Student: The target is a bacterial HIT domain-containing protein: MPSFSLDPRLAADCHLLAELELSQLLLMNNALLPWYILVPRVSCDELYQLTPEQQKLLFEEINQISLFIKADENIDKLNTATIGNIVRQMHIHILGRKSSDPWWPGTVWGTKQRRPYNQTELNEIKRRLILELPKTIEILQPTAKA

The starting minibinder is: GTEPLRAMLQRLEELRRGTLAEQRRKARMPPGQVIEKGMTPAERRRLVDFQIRTAQELIAEDEAAEAAAAQ

Predicted structure:
């Protein structure tokens, strides 16, 4: 039976933070900036191939992660991108950028600066996420089935 | 402290119980009567279970750190 499998390169580079309605939520292992990745559990590799319902779900997830990042008032801008030239599995990057970060005003693609998260930092991100993410789960309640 | 996480864990466990009940109801229905729009009960339970595990792990880490500091 076919099932979703995360690309090994994403799995090696990232921490799995959550399973969302459509996507896995990953954190790029680079503590120099907030860098999240949504990986929809689909077999297609281009956004236009998603069904209208899947596109709506994906954008809702993008919006929620965007709000989660922007809750830090020090974030000046979000960068949202899907590229896929190396890892063809569909994945959407959502980054928090500061005008003071080393790459500003350019993009982070192809840059070498990185610092892995330590466990304390990961636990604090996970704590923030679980306490703030339940708003997404409210649409999952069985009582909505009337 | 762990109070917000424990409150969230309780809420997640309630969601899990409701989702399991829905799954059992749909399993008893004839196939032609099951209409699935959006997330299935099994998919919803999987998401809730992941968050339950995360909350439990964070609580356990906090308690272990607290115990170590008391020594």
């Amino acid at each position: 039976m076919p099932s979703f499998s995360l690309d090994p390169r994403l799995a090696a580079d990232c921490h799995l933070l959550a399973e969302l309605e459509l996507s896995q939520l990953l954190l790029m292992n680079n503590a120099l900036l907030p860098w999240y990745i949504l990986v929809p559990r689909v077999s297609c590799d281009e956004l236009y191939q998603l069904t209208p319902e899947q596109q709506k779900l994906l954008f809702e997830e993008i919006n929620q992660i965007s709000l989660f990042i922007k809750a830090d008032e020090n974030i000046d801008k979000l960068n949202t991108a899907t590229i896929g030239n190396i890892v063809r599995q569909m994945h959407i990057h959502i980054l928090g950028r500061k005008s003071s970060d080393p790459w500003w005003p350019g993009t982070v693609w192809g840059t070498k600066q990185r610092r892995p998260y330590n466990q304390t930092e990961l636990n604090e991100i996970k704590r923030r996420l679980i306490l703030e993410l339940p708003k997404t789960i409210e649409i999952l309640q069985p009582t909505a089935k009337a | 402290g762990t109070e917000p996480l424990r409150a969230m864990l309780q809420r997640l466990e309630e969601l899990r119980r409701g989702t399991l009940a829905e799954q059992r109801r749909k399993a008893r229905m004839p196939p032609g009567q099951v209409i699935e729009k959006g997330m299935t009960p099994a998919e919803r339970r999987r998401l809730v279970d992941f968050q339950i595990r995360t909350a439990q792990e964070l609580i356990a880490e906090d308690e272990a750190a607290e115990a170590a500091a008391a020594q």

Where do they meet?

Tutor: The binder's two helices and connecting loop face a target strand at Leu16 to Glu19, a helical surface including Lys126, Arg127 and Ile130, and the stretch from Leu140 into a loop. Structures and outcomes here are all computed, with nothing measured experimentally.

Student: What does leucine in place of the binder's Phe50 do?

Tutor: Phe50, on helix 2, lies against target Leu16, Leu17, Ala18 and Glu19. The variant underperforms in silico against the start, our baseline. It has no reliable placement, but leucine probably covers the strand less well than a broad ring.

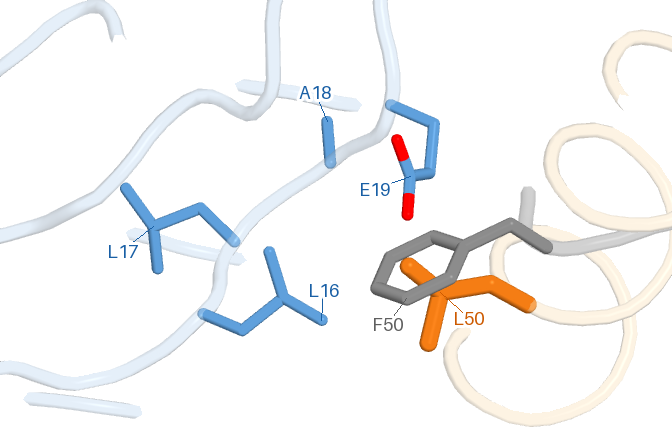
Leucine in place of Phe50 near target Leu16 to Glu19, with the old side chain gray, the new one orange and target residues blue. Each close-up shows one of several predicted models, with close polar atoms joined by dashes; the text follows the consensus of the predictions, so the two can differ.

Student: And histidine there, with aspartate in place of Glu22 and lysine in place of Ala27?

Tutor: On helix 1, Glu22 touches target Pro142, while Ala27 has no consistent partner. Predicted binding is reduced, and the pose is uncertain. Polar histidine may suit the strand poorly, though the substitutions cannot be separated.

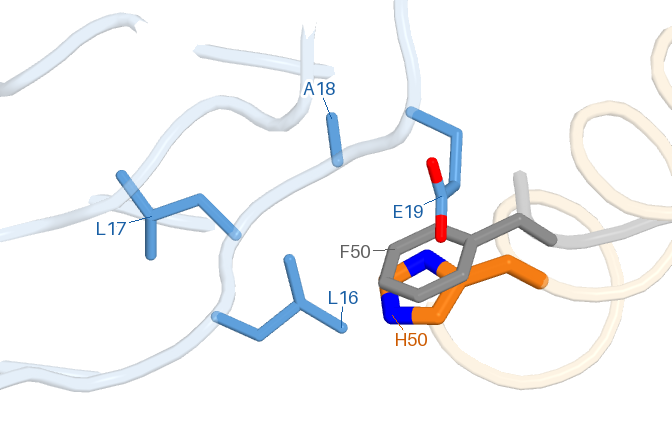
Histidine in place of Phe50 near target Leu16 to Glu19.

Student: What about glutamine in place of Leu58?

Tutor: Leu58, on helix 2, rests against target Asn123, Lys126 and Arg127. The modelled interaction gets much weaker, with no dependable pose. Leucine likely suits the hydrocarbon stems of those charged residues better than an amide does.

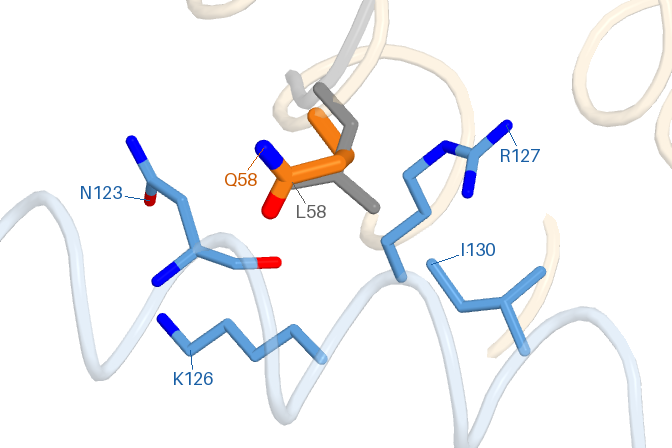
Glutamine in place of Leu58 near target Asn123, Lys126 and Arg127.

Student: Phenylalanine in place of Thr54?

Tutor: Thr54, one turn earlier, meets target Lys126 and Ile130. This is predicted to diminish binding sharply. The new contacts are unclear, but the space may be too tight for a ring.

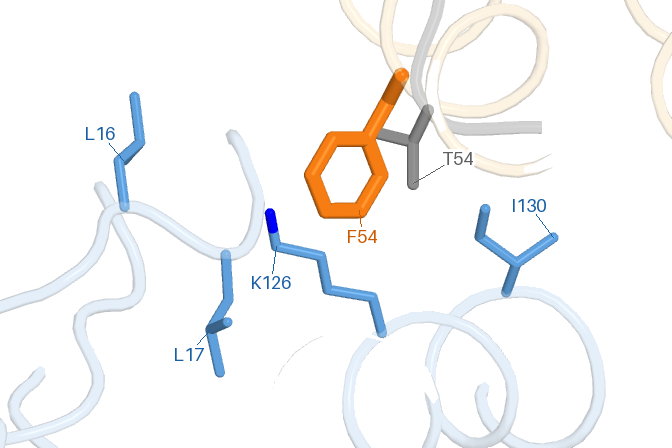
Phenylalanine in place of Thr54 near target Leu16, Leu17, Lys126 and Ile130.

Student: How about tryptophan in place of Met8, glutamate in place of Gly38 and histidine in place of Gln51?

Tutor: Met8 touches target Ile130 and Pro134, Gln51 touches target Ile137, and Gly38, in the binder's loop, makes no lasting contact. The combination is predicted to be harmful. No convincing arrangement emerges; either new ring might crowd the helical surface, or losing glycine might strain the loop.

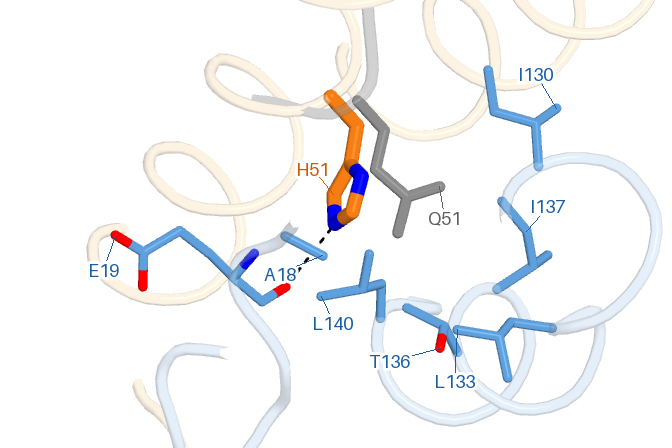
Histidine in place of Gln51 near target Thr136, Ile137 and Leu140.

Student: Alanine in place of Arg44, valine in place of Ala55 and glycine in place of Leu58?

Tutor: Arg44 leans on target Leu140 and hydrogen-bonds to its backbone, Ala55 grazes target Ile130, and Leu58 covers the patch around target Lys126. Predicted binding falls steeply, leaving the placement unresolved. Glycine removes leucine's packing and may loosen the helix, although the other substitutions could contribute.

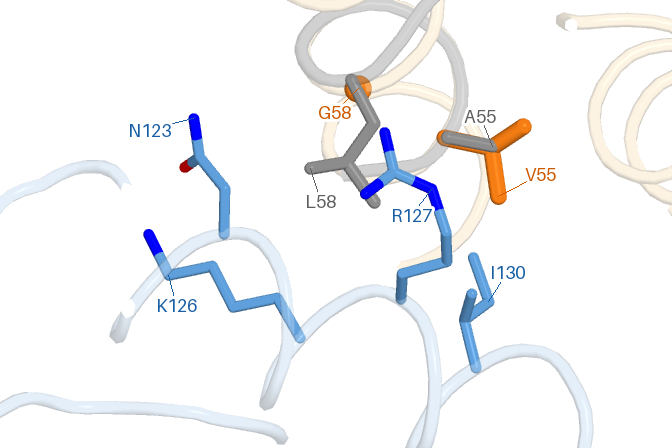
Glycine in place of Leu58 and valine in place of Ala55, overlaid on the baseline pose near target Asn123, Lys126, Arg127 and Ile130.

Student: What of lysine in place of Arg11, tyrosine in place of Thr54 and phenylalanine in place of Ala55?

Tutor: Arg11 forms a salt bridge with target Glu138; the other two sit by target Ile130. This variant underperforms badly in silico and lacks a trustworthy pose. Crowding is plausible, as with the earlier ring at 54, but is not isolated here.

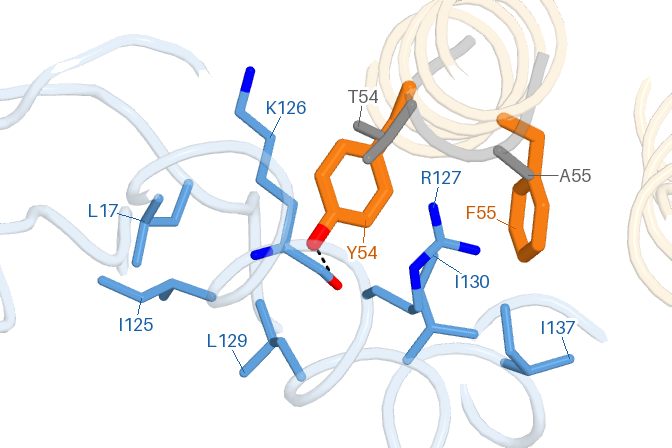
Tyrosine in place of Thr54 and phenylalanine in place of Ala55 near target Lys126, Arg127 and Ile130.

Student: Threonine in place of Leu15, leucine in place of Thr19 and isoleucine in place of Arg44?

Tutor: Leu15 contacts target Gln141, Thr19 brushes target Pro142, and Arg44 holds target Leu140. Predicted binding is essentially unchanged, so the start remains the baseline. None of the new residues keeps a steady contact, but binder Arg46 now reaches target Glu19, perhaps compensating.

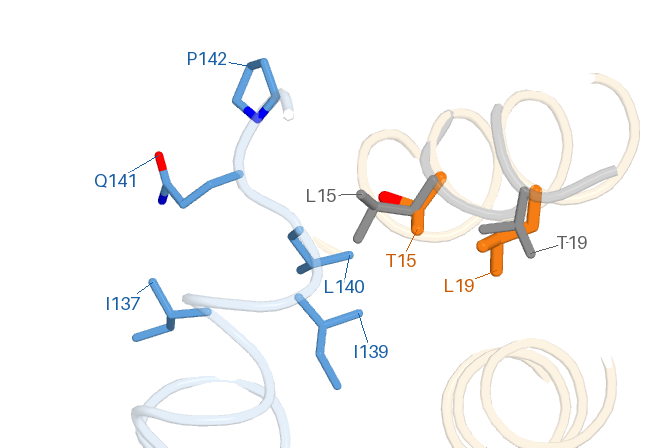
Threonine in place of Leu15 and leucine in place of Thr19 near target Leu140, Gln141 and Pro142.

Student: Lysine in place of Leu5, arginine in place of Phe50 and methionine in place of Ala55?

Tutor: The original residues meet the target at Arg127, the strand and, faintly, Ile130, respectively. The modelled interaction gets far weaker. Without a reliable structure the cause is uncertain, though trading the ring at 50 for a charge is a reasonable suspect.

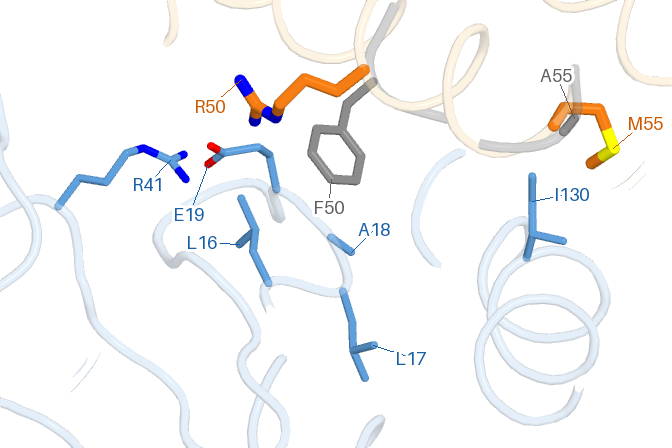
Arginine in place of Phe50 and methionine in place of Ala55, overlaid on the baseline pose near target Leu16 to Glu19 and Ile130.

Student: What does lysine in place of Arg44 do?

Tutor: Arg44, early in helix 2, has both packing and a backbone hydrogen bond at target Leu140. Lysine is predicted to boost binding greatly, and this becomes the baseline. Lys44 keeps the packing but bonds to the backbone of target Gln141. Binder Leu15 also gains contact with target Ile137, and binder Arg25 bonds to the backbone of target Thr143. The slimmer charged tip may let this whole region settle better.

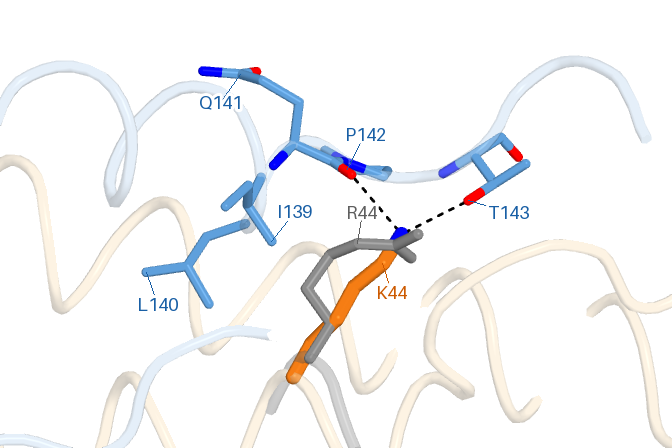
Lysine in place of Arg44 near target Ile139 to Thr143.

Student: And isoleucine in place of Leu47?

Tutor: In this baseline, Leu47 nestles against target Glu19, Leu20 and Leu140. The variant outperforms it in silico, so Ile47 is carried forward with Lys44. Its partners are the same, so the contacts alone do not explain the gain.

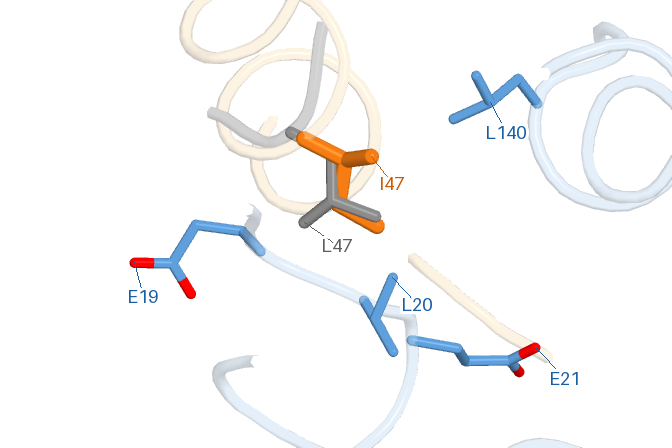
Isoleucine in place of Leu47 near target Glu19, Leu20 and Leu140.

Student: Isoleucine in place of Glu22?

Tutor: Glu22 now lies against target Pro142 and Thr143, hydrogen-bonding to the threonine's backbone and side chain. Predicted binding is greatly reduced. Ile22 finds no stable partner, and binder Arg25 loses its bond to Thr143. Isoleucine's side chain cannot hydrogen-bond, which probably releases the target loop.

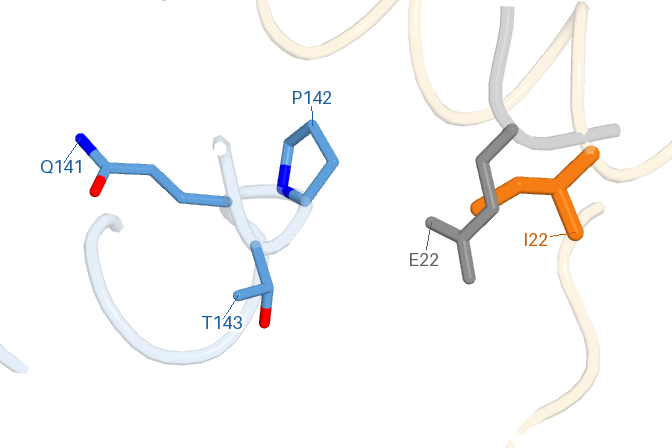
Isoleucine in place of Glu22 near target Gln141, Pro142 and Thr143.

Student: Glutamate in place of Gly18, leucine in place of Ile47 and alanine in place of Phe50?

Tutor: Gly18 skims target Pro142, Ile47 meets target Glu19, Leu20 and Leu140, and Phe50 covers the strand. Together these are predicted to be very harmful, and no clear pose results. Removing the ring likely costs packing, while leucine reverses a favorable substitution.

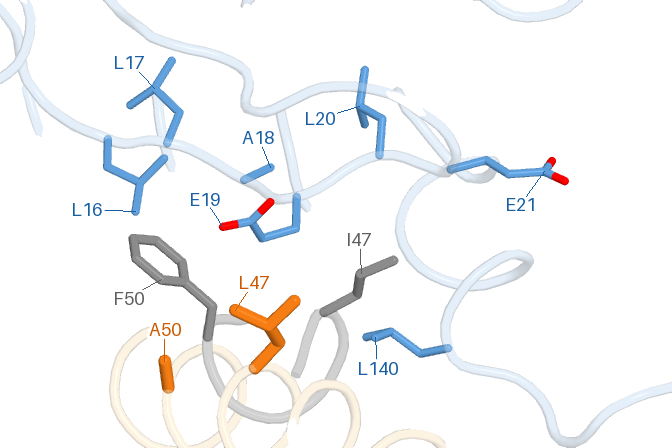
Leucine in place of Ile47 and alanine in place of Phe50 near target Leu16 to Glu21 and Leu140.

Student: Lysine in place of Met8, isoleucine in place of Thr19 and aspartate in place of Glu61?

Tutor: Here Met8 touches target Ile130 and Leu131, Thr19 has no regular partner, and Glu61 hydrogen-bonds to target Asn123. The modelled interaction gets stronger, and all three join the baseline. Lys8 rests on Ile130 and bonds to its backbone, Ile19 grazes target Leu140 and Pro142, and Asp61 keeps the Asn123 bond. The added hydrogen bond may help, but no single substitution can take the credit.

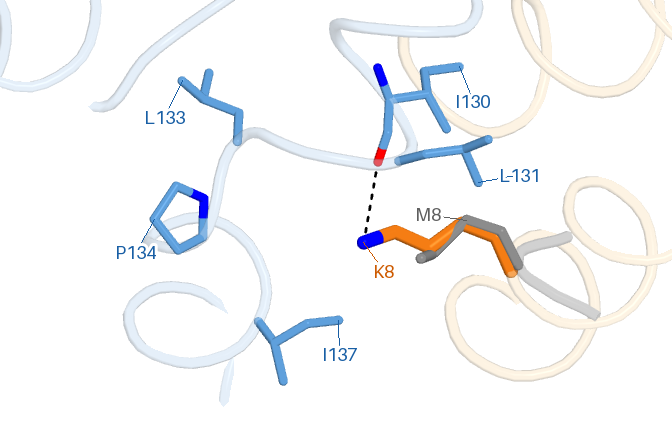
Lysine in place of Met8 near target Ile130, Leu131 and Pro134.

Student: Tyrosine in place of Leu5?

Tutor: Leu5, early in helix 1, now only brushes target Arg127, Ile130 and Leu131. Tyrosine is predicted to diminish binding. It lies against Arg127 and hydrogen-bonds to it, so the contacts leave the loss unexplained.

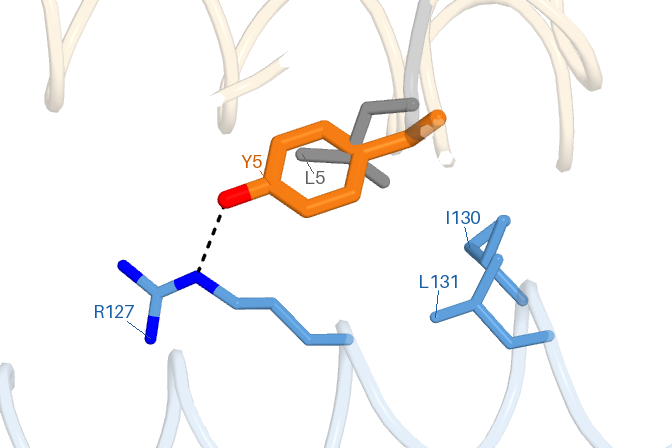
Tyrosine in place of Leu5 near target Arg127, Ile130 and Leu131.

Student: Glutamine in place of Arg25?

Tutor: Arg25 bonds to the backbone of target Thr143 and touches target Lys145. The substitution is predicted to be harmless but brings no gain, so the baseline keeps arginine. Gln25 makes no persistent contact, suggesting those interactions are dispensable.

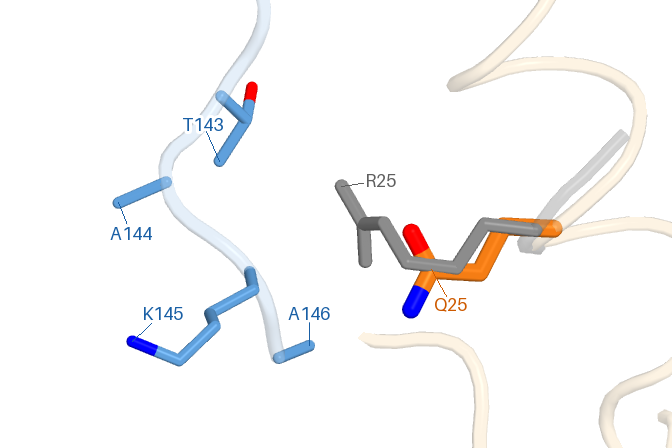
Glutamine in place of Arg25 near target Thr143 to Ala146.

Student: Which design is best overall?

Tutor: The one with Lys8, Ile19, Lys44, Ile47 and Asp61, which far outperforms the start in silico and has a confidently predicted interface: GTEPLRAKLQRLEELRRGILAEQRRKARMPPGQVIEKGMTPAEKRRIVDFQIRTAQELIADDEAAEAAAAQ

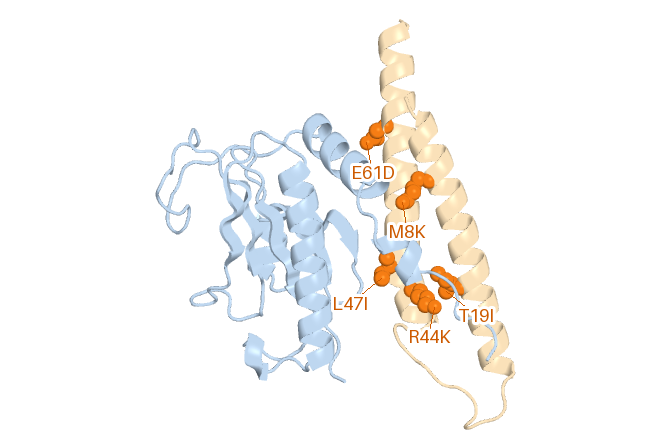
The whole final complex, with the target pale blue, the binder pale orange and side chains that differ from the start as orange spheres.

Student: What does this target want from a binder?

Tutor: On binder helix 2, the predictions favor phenylalanine at 50 over the target strand, isoleucine at 47 beside it, and a compact Thr54 and hydrophobic Leu58 against the target helix. For the target's Gln141 to Thr143 loop, they favor hydrogen bonds from lysine at 44 and glutamate at 22. Binder Lys8, Ile19 and Asp61 are supported only as a group. The predictions argue against rings at 54, glutamine at 58, isoleucine at 22, tyrosine at 5 and giving up Phe50.